# Nanobody variants against the RelE toxin

The target was the addiction module toxin RelE from Paenibacillus.

Target sequence: MYKVEIYEDEYGDSELKDWLRELKRRKNHGIKEARIVLNQIHYCIERIKWEGTYVPGQIAKHIVDDIWELRPDKYRVMFFQVKEGRFILLNHFRKETQKTPPKQIRKAIQLRDDWNKRNH

Starting nanobody, numbered sequentially rather than by an antibody scheme: QVQLQESGGGLVQAGGSLRLSCTTSGFTFSTAYLSWFRQAPGEEREFVGAIYGDGSIIDYADSVKGRFTISRDNAKNTFYLQMNSLKTEDTAVYYCAKAELDIITRRPDLFDYWGQGTQVTVSS

A model of the two together, with the target as the first chain:
Amino acid sequence: MYKVEIYEDEYGDSELKDWLRELKRRKNHGIKEARIVLNQIHYCIERIKWEGTYVPGQIAKHIVDDIWELRPDKYRVMFFQVKEGRFILLNHFRKETQKTPPKQIRKAIQLRDDWNKRNH
Amino acid sequence: QVQLQESGGGLVQAGGSLRLSCTTSGFTFSTAYLSWFRQAPGEEREFVGAIYGDGSIIDYADSVKGRFTISRDNAKNTFYLQMNSLKTEDTAVYYCAKAELDIITRRPDLFDYWGQGTQVTVSS
Repeated sequence: MYKVEIYEDEYGDSELKDWLRELKRRKNHGIKEARIVLNQIHYCIERIKWEGTYVPGQIAKHIVDDIWELRPDKYRVMFFQVKEGRFILLNHFRKETQKTPPKQIRKAIQLRDDWNKRNH
Repeated sequence: QVQLQESGGGLVQAGGSLRLSCTTSGFTFSTAYLSWFRQAPGEEREFVGAIYGDGSIIDYADSVKGRFTISRDNAKNTFYLQMNSLKTEDTAVYYCAKAELDIITRRPDLFDYWGQGTQVTVSS
């Protein structure tokens, strides 16, 4: 079984953590859309925990280098694999086009490089 | 439905030891990310430590490393917090918790299911 972790900068902060925290707050206040997105994130995470990246393109898709994109509902979560069967979730964005925006790819690469520098 | 229940709290003198238990039901224990948190009066909940699913990842807050040990018993769907060399600053209500996403995190606001808590009081 693979393990899943969320990127944090040197101060323990993460845009992705802040987004997940906001989704959970909205779900706890009865907002249906937040509950649906969290359920889809859970489903996608469970699939990669058991199957790694050998999943249908609806769940995860390779983007560039070691960068992948998880595909929960209308959102995307960038991630990469580290040694010993771990995935690190990096950043998120809302899908507005068929192609992953270049700025989101650059952000994912920057966060991956920061993680690798500090977790060597 | 997910349920967690802490037990084993009590009064202990500084330097002593205490073992907490968290009995769980309503989910697959072996694949879950399970955590201990604590809360002192007037403070926010603080991460103590966690064990991931199959026991392959165990994480501790810096303040408890070397003194506290997390373990689990899959047959009983129970995980434990062994607390050694207790200090008065360890006095708190201790909670076990599970996140629905089962991802590695120390943030209490990413956890969905909580026990009722068990009081640990460390006297000088």

All structures and binding outcomes were predictions from modelled interfaces, not measurements.

## Step 1: Asp109Tyr

Asp109, in the binder's CDR3 loop, lay against target Arg21 and formed a salt bridge with it. Its replacement by tyrosine was predicted to weaken binding, so the starting design remained the incumbent. The variant could not be placed reliably, leaving the lost charge pair a plausible but unconfirmed cause.

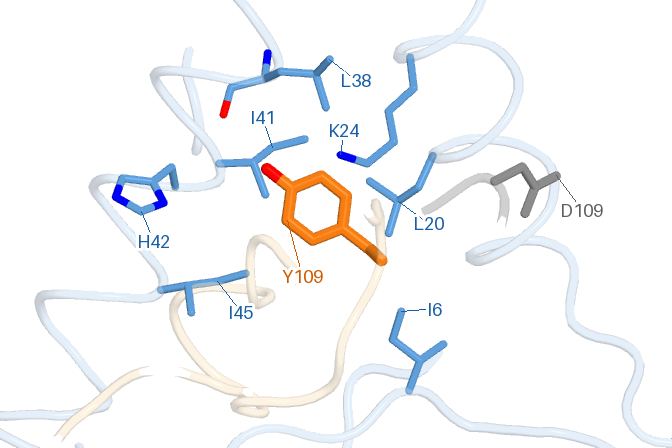
Asp109Tyr overlaid on the incumbent's pose, with the old side chain gray, the new one orange and target residues, including Leu20, Lys24 and His42, blue. Here and below, any dashes link polar atoms that lie close in one sampled model; some don't hold up in repeat predictions, and the text doesn't count them.

## Step 2: Ser56Glu

In CDR2, Ser56, which hydrogen-bonded to target Lys3, became glutamate. Predicted binding was about the same, and the incumbent stayed. Glu56 formed a salt bridge with Lys3, which perhaps repaid only the cost of desolvating the charges.

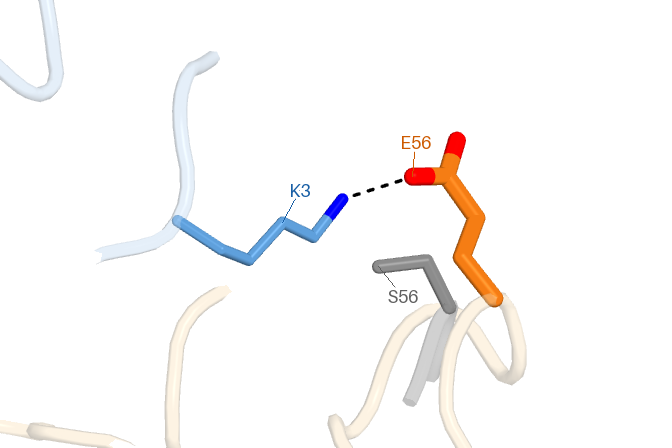
Ser56Glu beside target Lys3.

## Step 3: Ser56Ala

Alanine at the same position removed the hydroxyl that bonded to target Lys3. The variant ranked level with the incumbent and was not kept. Ala56 only grazed Lys3, suggesting that the hydrogen bond contributed little.

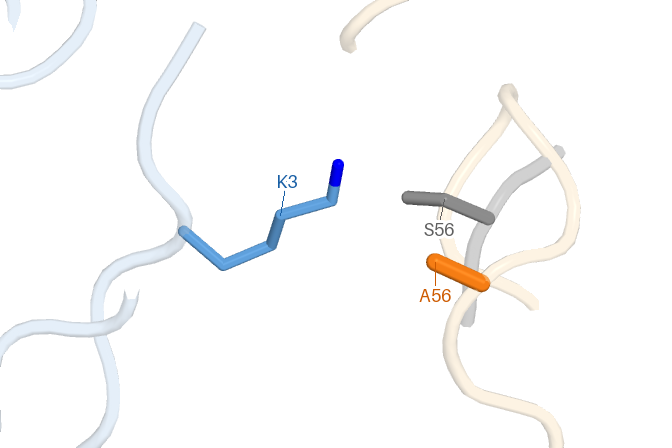
Ser56Ala beside target Lys3.

## Step 4: Asp109Leu

Leucine replaced Asp109, the salt-bridge partner of target Arg21. The result was a poorer predicted binder and was set aside. No dependable pose emerged, but leucine, like tyrosine, lacked the negative charge that probably suited this site.

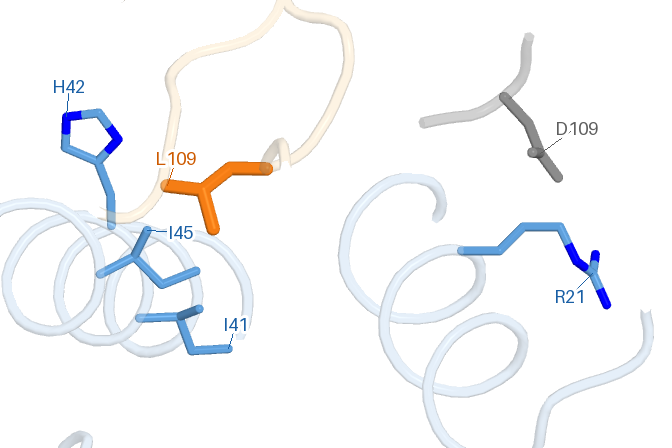
Asp109Leu overlaid on the incumbent's pose, with target Arg21, Ile41, His42 and Ile45.

## Step 5: Leu110Glu

Leu110 in CDR3 rested on target Leu20 and made a backbone hydrogen bond to target Lys24. Its mutation to glutamate was predicted to strengthen binding greatly, and this variant became the incumbent.

Glu110 lay along target Lys17 and formed a salt bridge with it, despite the nearby like charge of target Glu8. Elsewhere, binder Asp102 gained a hydrogen bond to target His42, while binder Asp54 lost its salt bridge to target Lys3. An acid probably complemented this basic helical face better than a hydrophobic side chain.

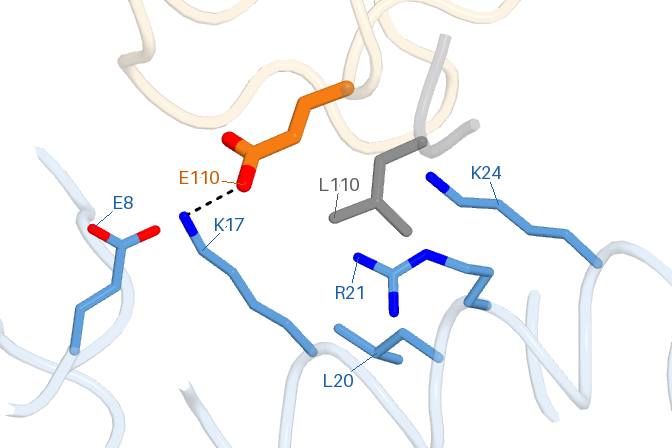
Leu110Glu among target Glu8, Lys17, Leu20, Arg21 and Lys24.

## Step 6: Ile57Tyr

Ile57 in CDR2, which leaned on target Lys3, was changed to tyrosine. The variant ranked better and was carried forward. Tyr57 touched the same lysine, so the contacts offered no clear explanation, although a flat ring may have covered its aliphatic stem more fully.

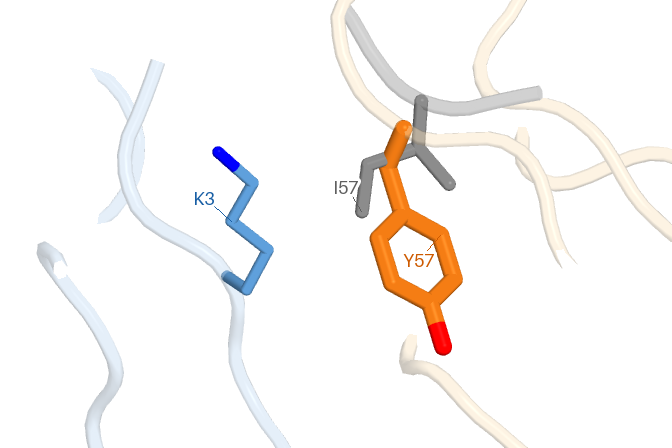
Ile57Tyr next to target Lys3.

## Step 7: Glu110Asp

In the incumbent, Glu110 formed salt bridges with target Lys17 and Arg21. Shortening it to aspartate left predicted binding essentially unchanged, and glutamate was retained. Asp110 kept the same partners, although binder Asp109 lost its bridge to Arg21. Charge seemed to matter more than reach at position 110.

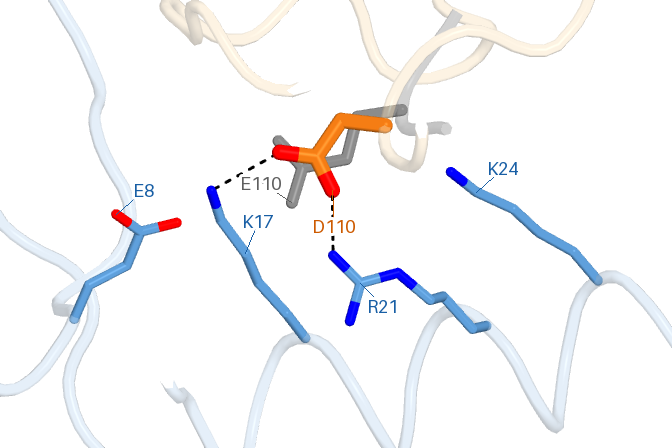
Glu110Asp with target Glu8, Lys17, Arg21 and Lys24.

## Step 8: Asp112Trp

Tryptophan replaced CDR3 Asp112, which lay against target Lys24 and paired with its charge. Predicted binding was weaker, and the incumbent stood. Trp112 touched target Lys24 and Leu38, but the added nonpolar contact apparently did not compensate for the salt bridge.

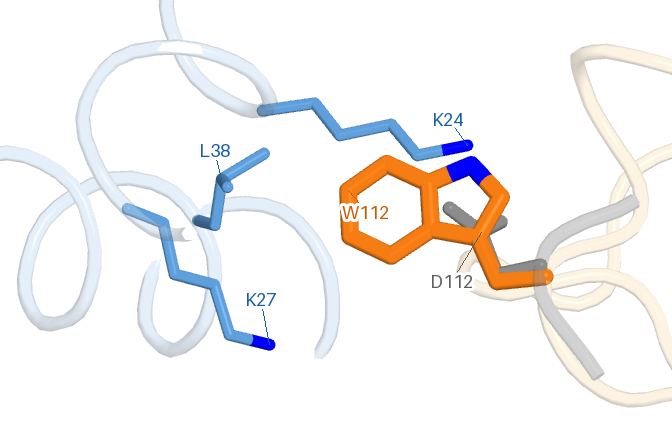
Asp112Trp with target Lys24, Lys27 and Leu38.

## Step 9: Asp109Trp

Binder Asp109, still paired with target Arg21, was mutated to tryptophan. This was predicted to diminish binding sharply and was not adopted. The indole rested on Arg21 without a salt bridge, and binder Asp102 lost its hydrogen bonds to target His42 and Lys49. The bulky ring may therefore have disturbed the wider loop besides removing a charge.

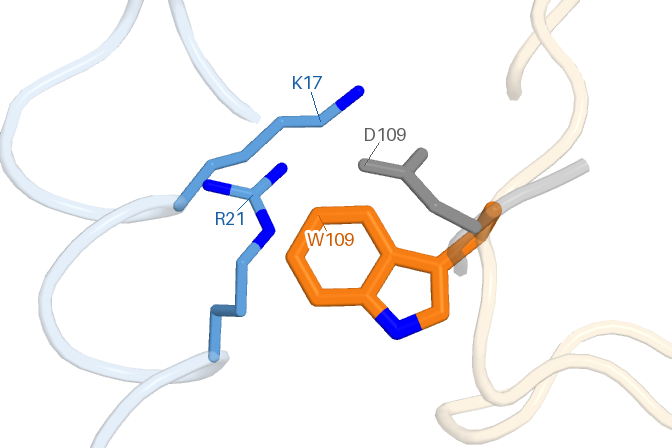
Asp109Trp near target Lys17 and Arg21.

## Step 10: Asp109Tyr

Tyrosine again replaced the aspartate facing target Arg21, now in a binder carrying Tyr57 and Glu110. The variant ranked far worse than the incumbent. Its pose was uncertain, but the outcome suggested that the neighbouring Glu110 could not make up for a large, uncharged residue at 109.

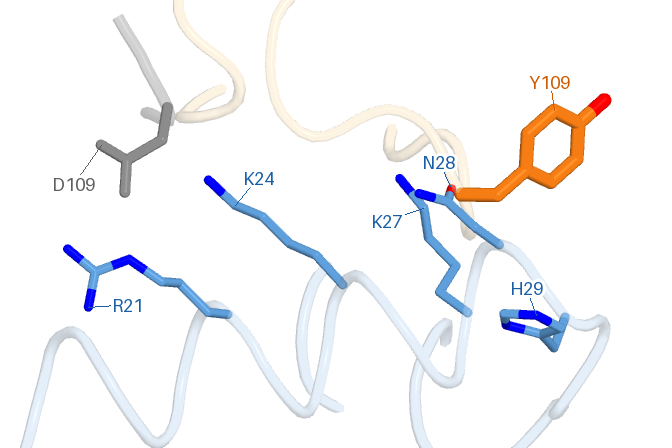
Asp109Tyr overlaid on the incumbent's pose, with target Arg21, Lys24, Lys27, Asn28 and His29.

## Step 11: Ile104Lys

Ile104 in CDR3 sat against target Lys3 and Glu5, its backbone hydrogen-bonded to that of Val4 in the same strand. Substituting lysine gave a poorer predicted binder, which was dropped. Lys104 formed a salt bridge with Glu5, but the backbone bond disappeared, as did the packing of binder residues 104 and 57 against Lys3. New charge pairs, here and elsewhere, seemingly could not replace a close fit to the strand.

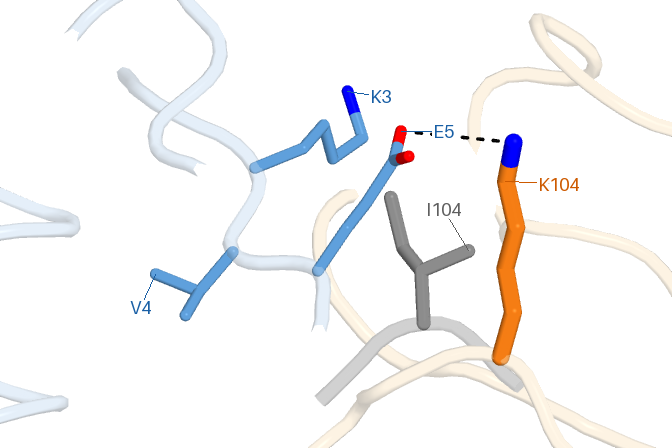
Ile104Lys alongside target Lys3, Val4 and Glu5.

## Step 12: Asp102Thr

CDR3 Asp102 hydrogen-bonded to target His42, made a backbone hydrogen bond to target Lys49 and lay near the like-charged target Glu46. With threonine there, the design ranked about the same, so aspartate stayed. Thr102 gave up those bonds and formed one with Glu46; relief of repulsion may have balanced the losses.

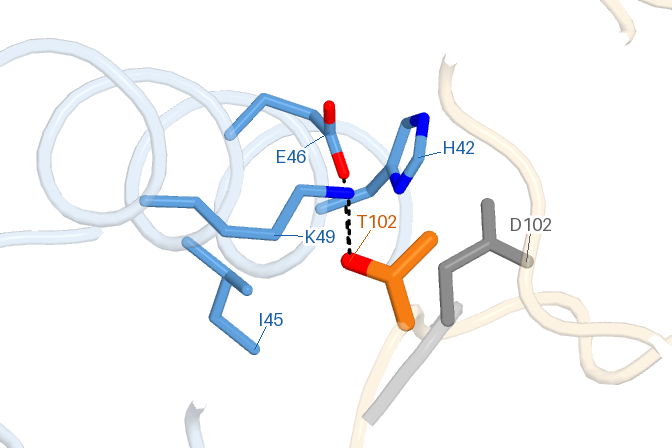
Asp102Thr among target His42, Ile45, Glu46 and Lys49.

## Step 13: Ile104Glu

Glutamate took the place of Ile104, which followed the target strand from Lys3 to Glu5. The mutation was predicted to weaken binding, and isoleucine was kept. Glu104 still touched Lys3 but lost the Glu5 contact and the backbone bond to Val4. Since either charge had a similar effect, nonpolar packing probably helped to align the backbones.

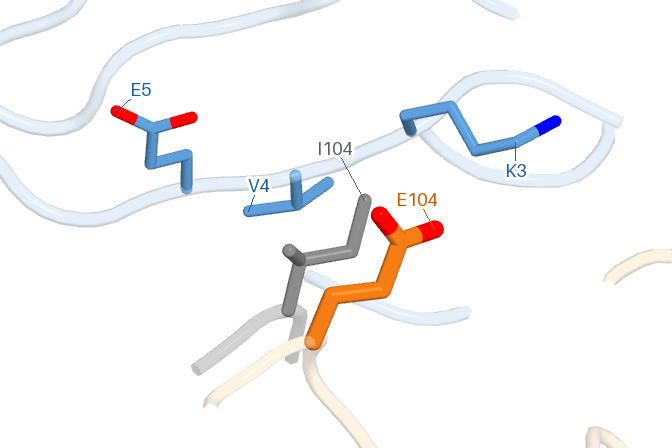
Ile104Glu alongside target Lys3, Val4 and Glu5.

## Step 14: Thr31Ser

Thr31 in CDR1 touched target Trp50 and made a backbone hydrogen bond to target Lys49. With serine in its place, predicted binding was much stronger, and the variant became the incumbent.

Ser31 preserved those contacts and added a hydrogen bond to target Glu46. In CDR2, Tyr52 gained a hydrogen bond to the backbone of target Val4, and Asp54 settled against target Met1 and Trp50. Removing a methyl group may have freed the hydroxyl to reorient and let the loops sit closer.

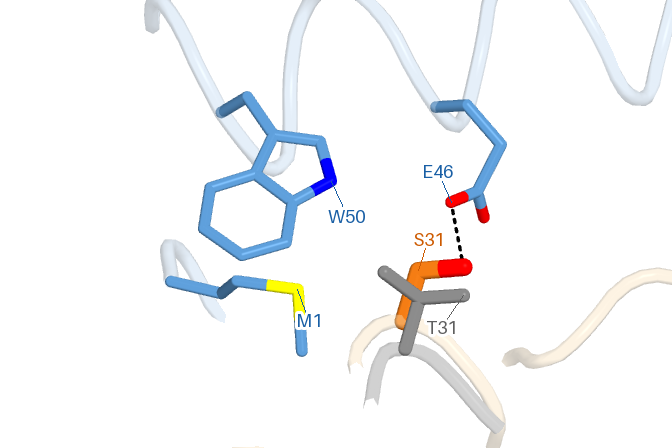
Thr31Ser with target Met1, Glu46 and Trp50.

## Step 15: Ser31Arg

Ser31, in contact with target Glu46, Lys49 and Trp50, was changed to arginine. The variant ranked worse, leaving the incumbent in place. Arg31 retained the Lys49 and Trp50 contacts but, despite its charge, did not engage Glu46, and binder Tyr52 lost its bond to target Val4. As with threonine, extra bulk probably hindered a close approach.

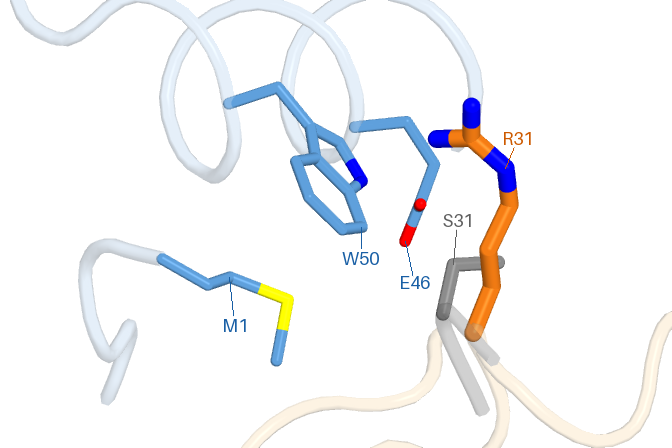
Ser31Arg with target Met1, Glu46 and Trp50.

## Thr31Ser, Ile57Tyr and Leu110Glu together

The best design combined these mutations and was a far better predicted binder than the starting nanobody, with a confidently modelled interface.

Final sequence: QVQLQESGGGLVQAGGSLRLSCTTSGFTFSSAYLSWFRQAPGEEREFVGAIYGDGSYIDYADSVKGRFTISRDNAKNTFYLQMNSLKTEDTAVYYCAKAELDIITRRPDEFDYWGQGTQVTVSS

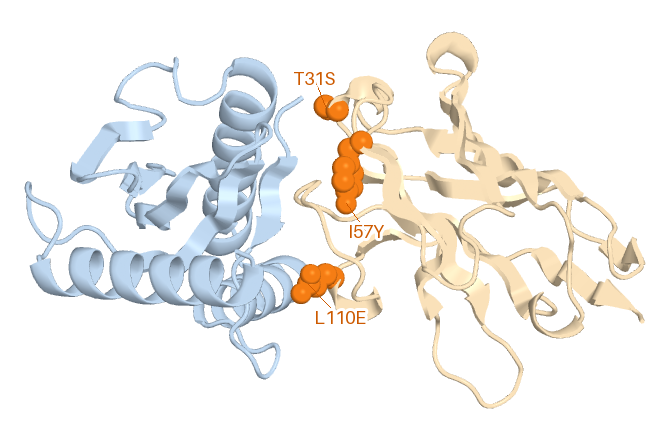
The whole complex, with the target pale blue, the binder pale orange and the Ser31, Tyr57 and Glu110 side chains as orange spheres.

The predictions favored acidic residues at binder positions 109, 110 and 112, facing target Lys17, Arg21 and Lys24, with either acid serving at 110. Along the target strand, they favored nonpolar Ile104, with its backbone bond to Val4, and aromatic Tyr57 against Lys3. Near target Glu46, the preference was for a small hydroxyl-bearing serine at 31. Binder Tyr52, Leu101 and Ile103 also supplied packing but were never varied, while positions 56 and 102 tolerated the substitutions tried. The changes to avoid were aromatic or aliphatic residues at 109, tryptophan at 112, either charge at 104 and added bulk at 31.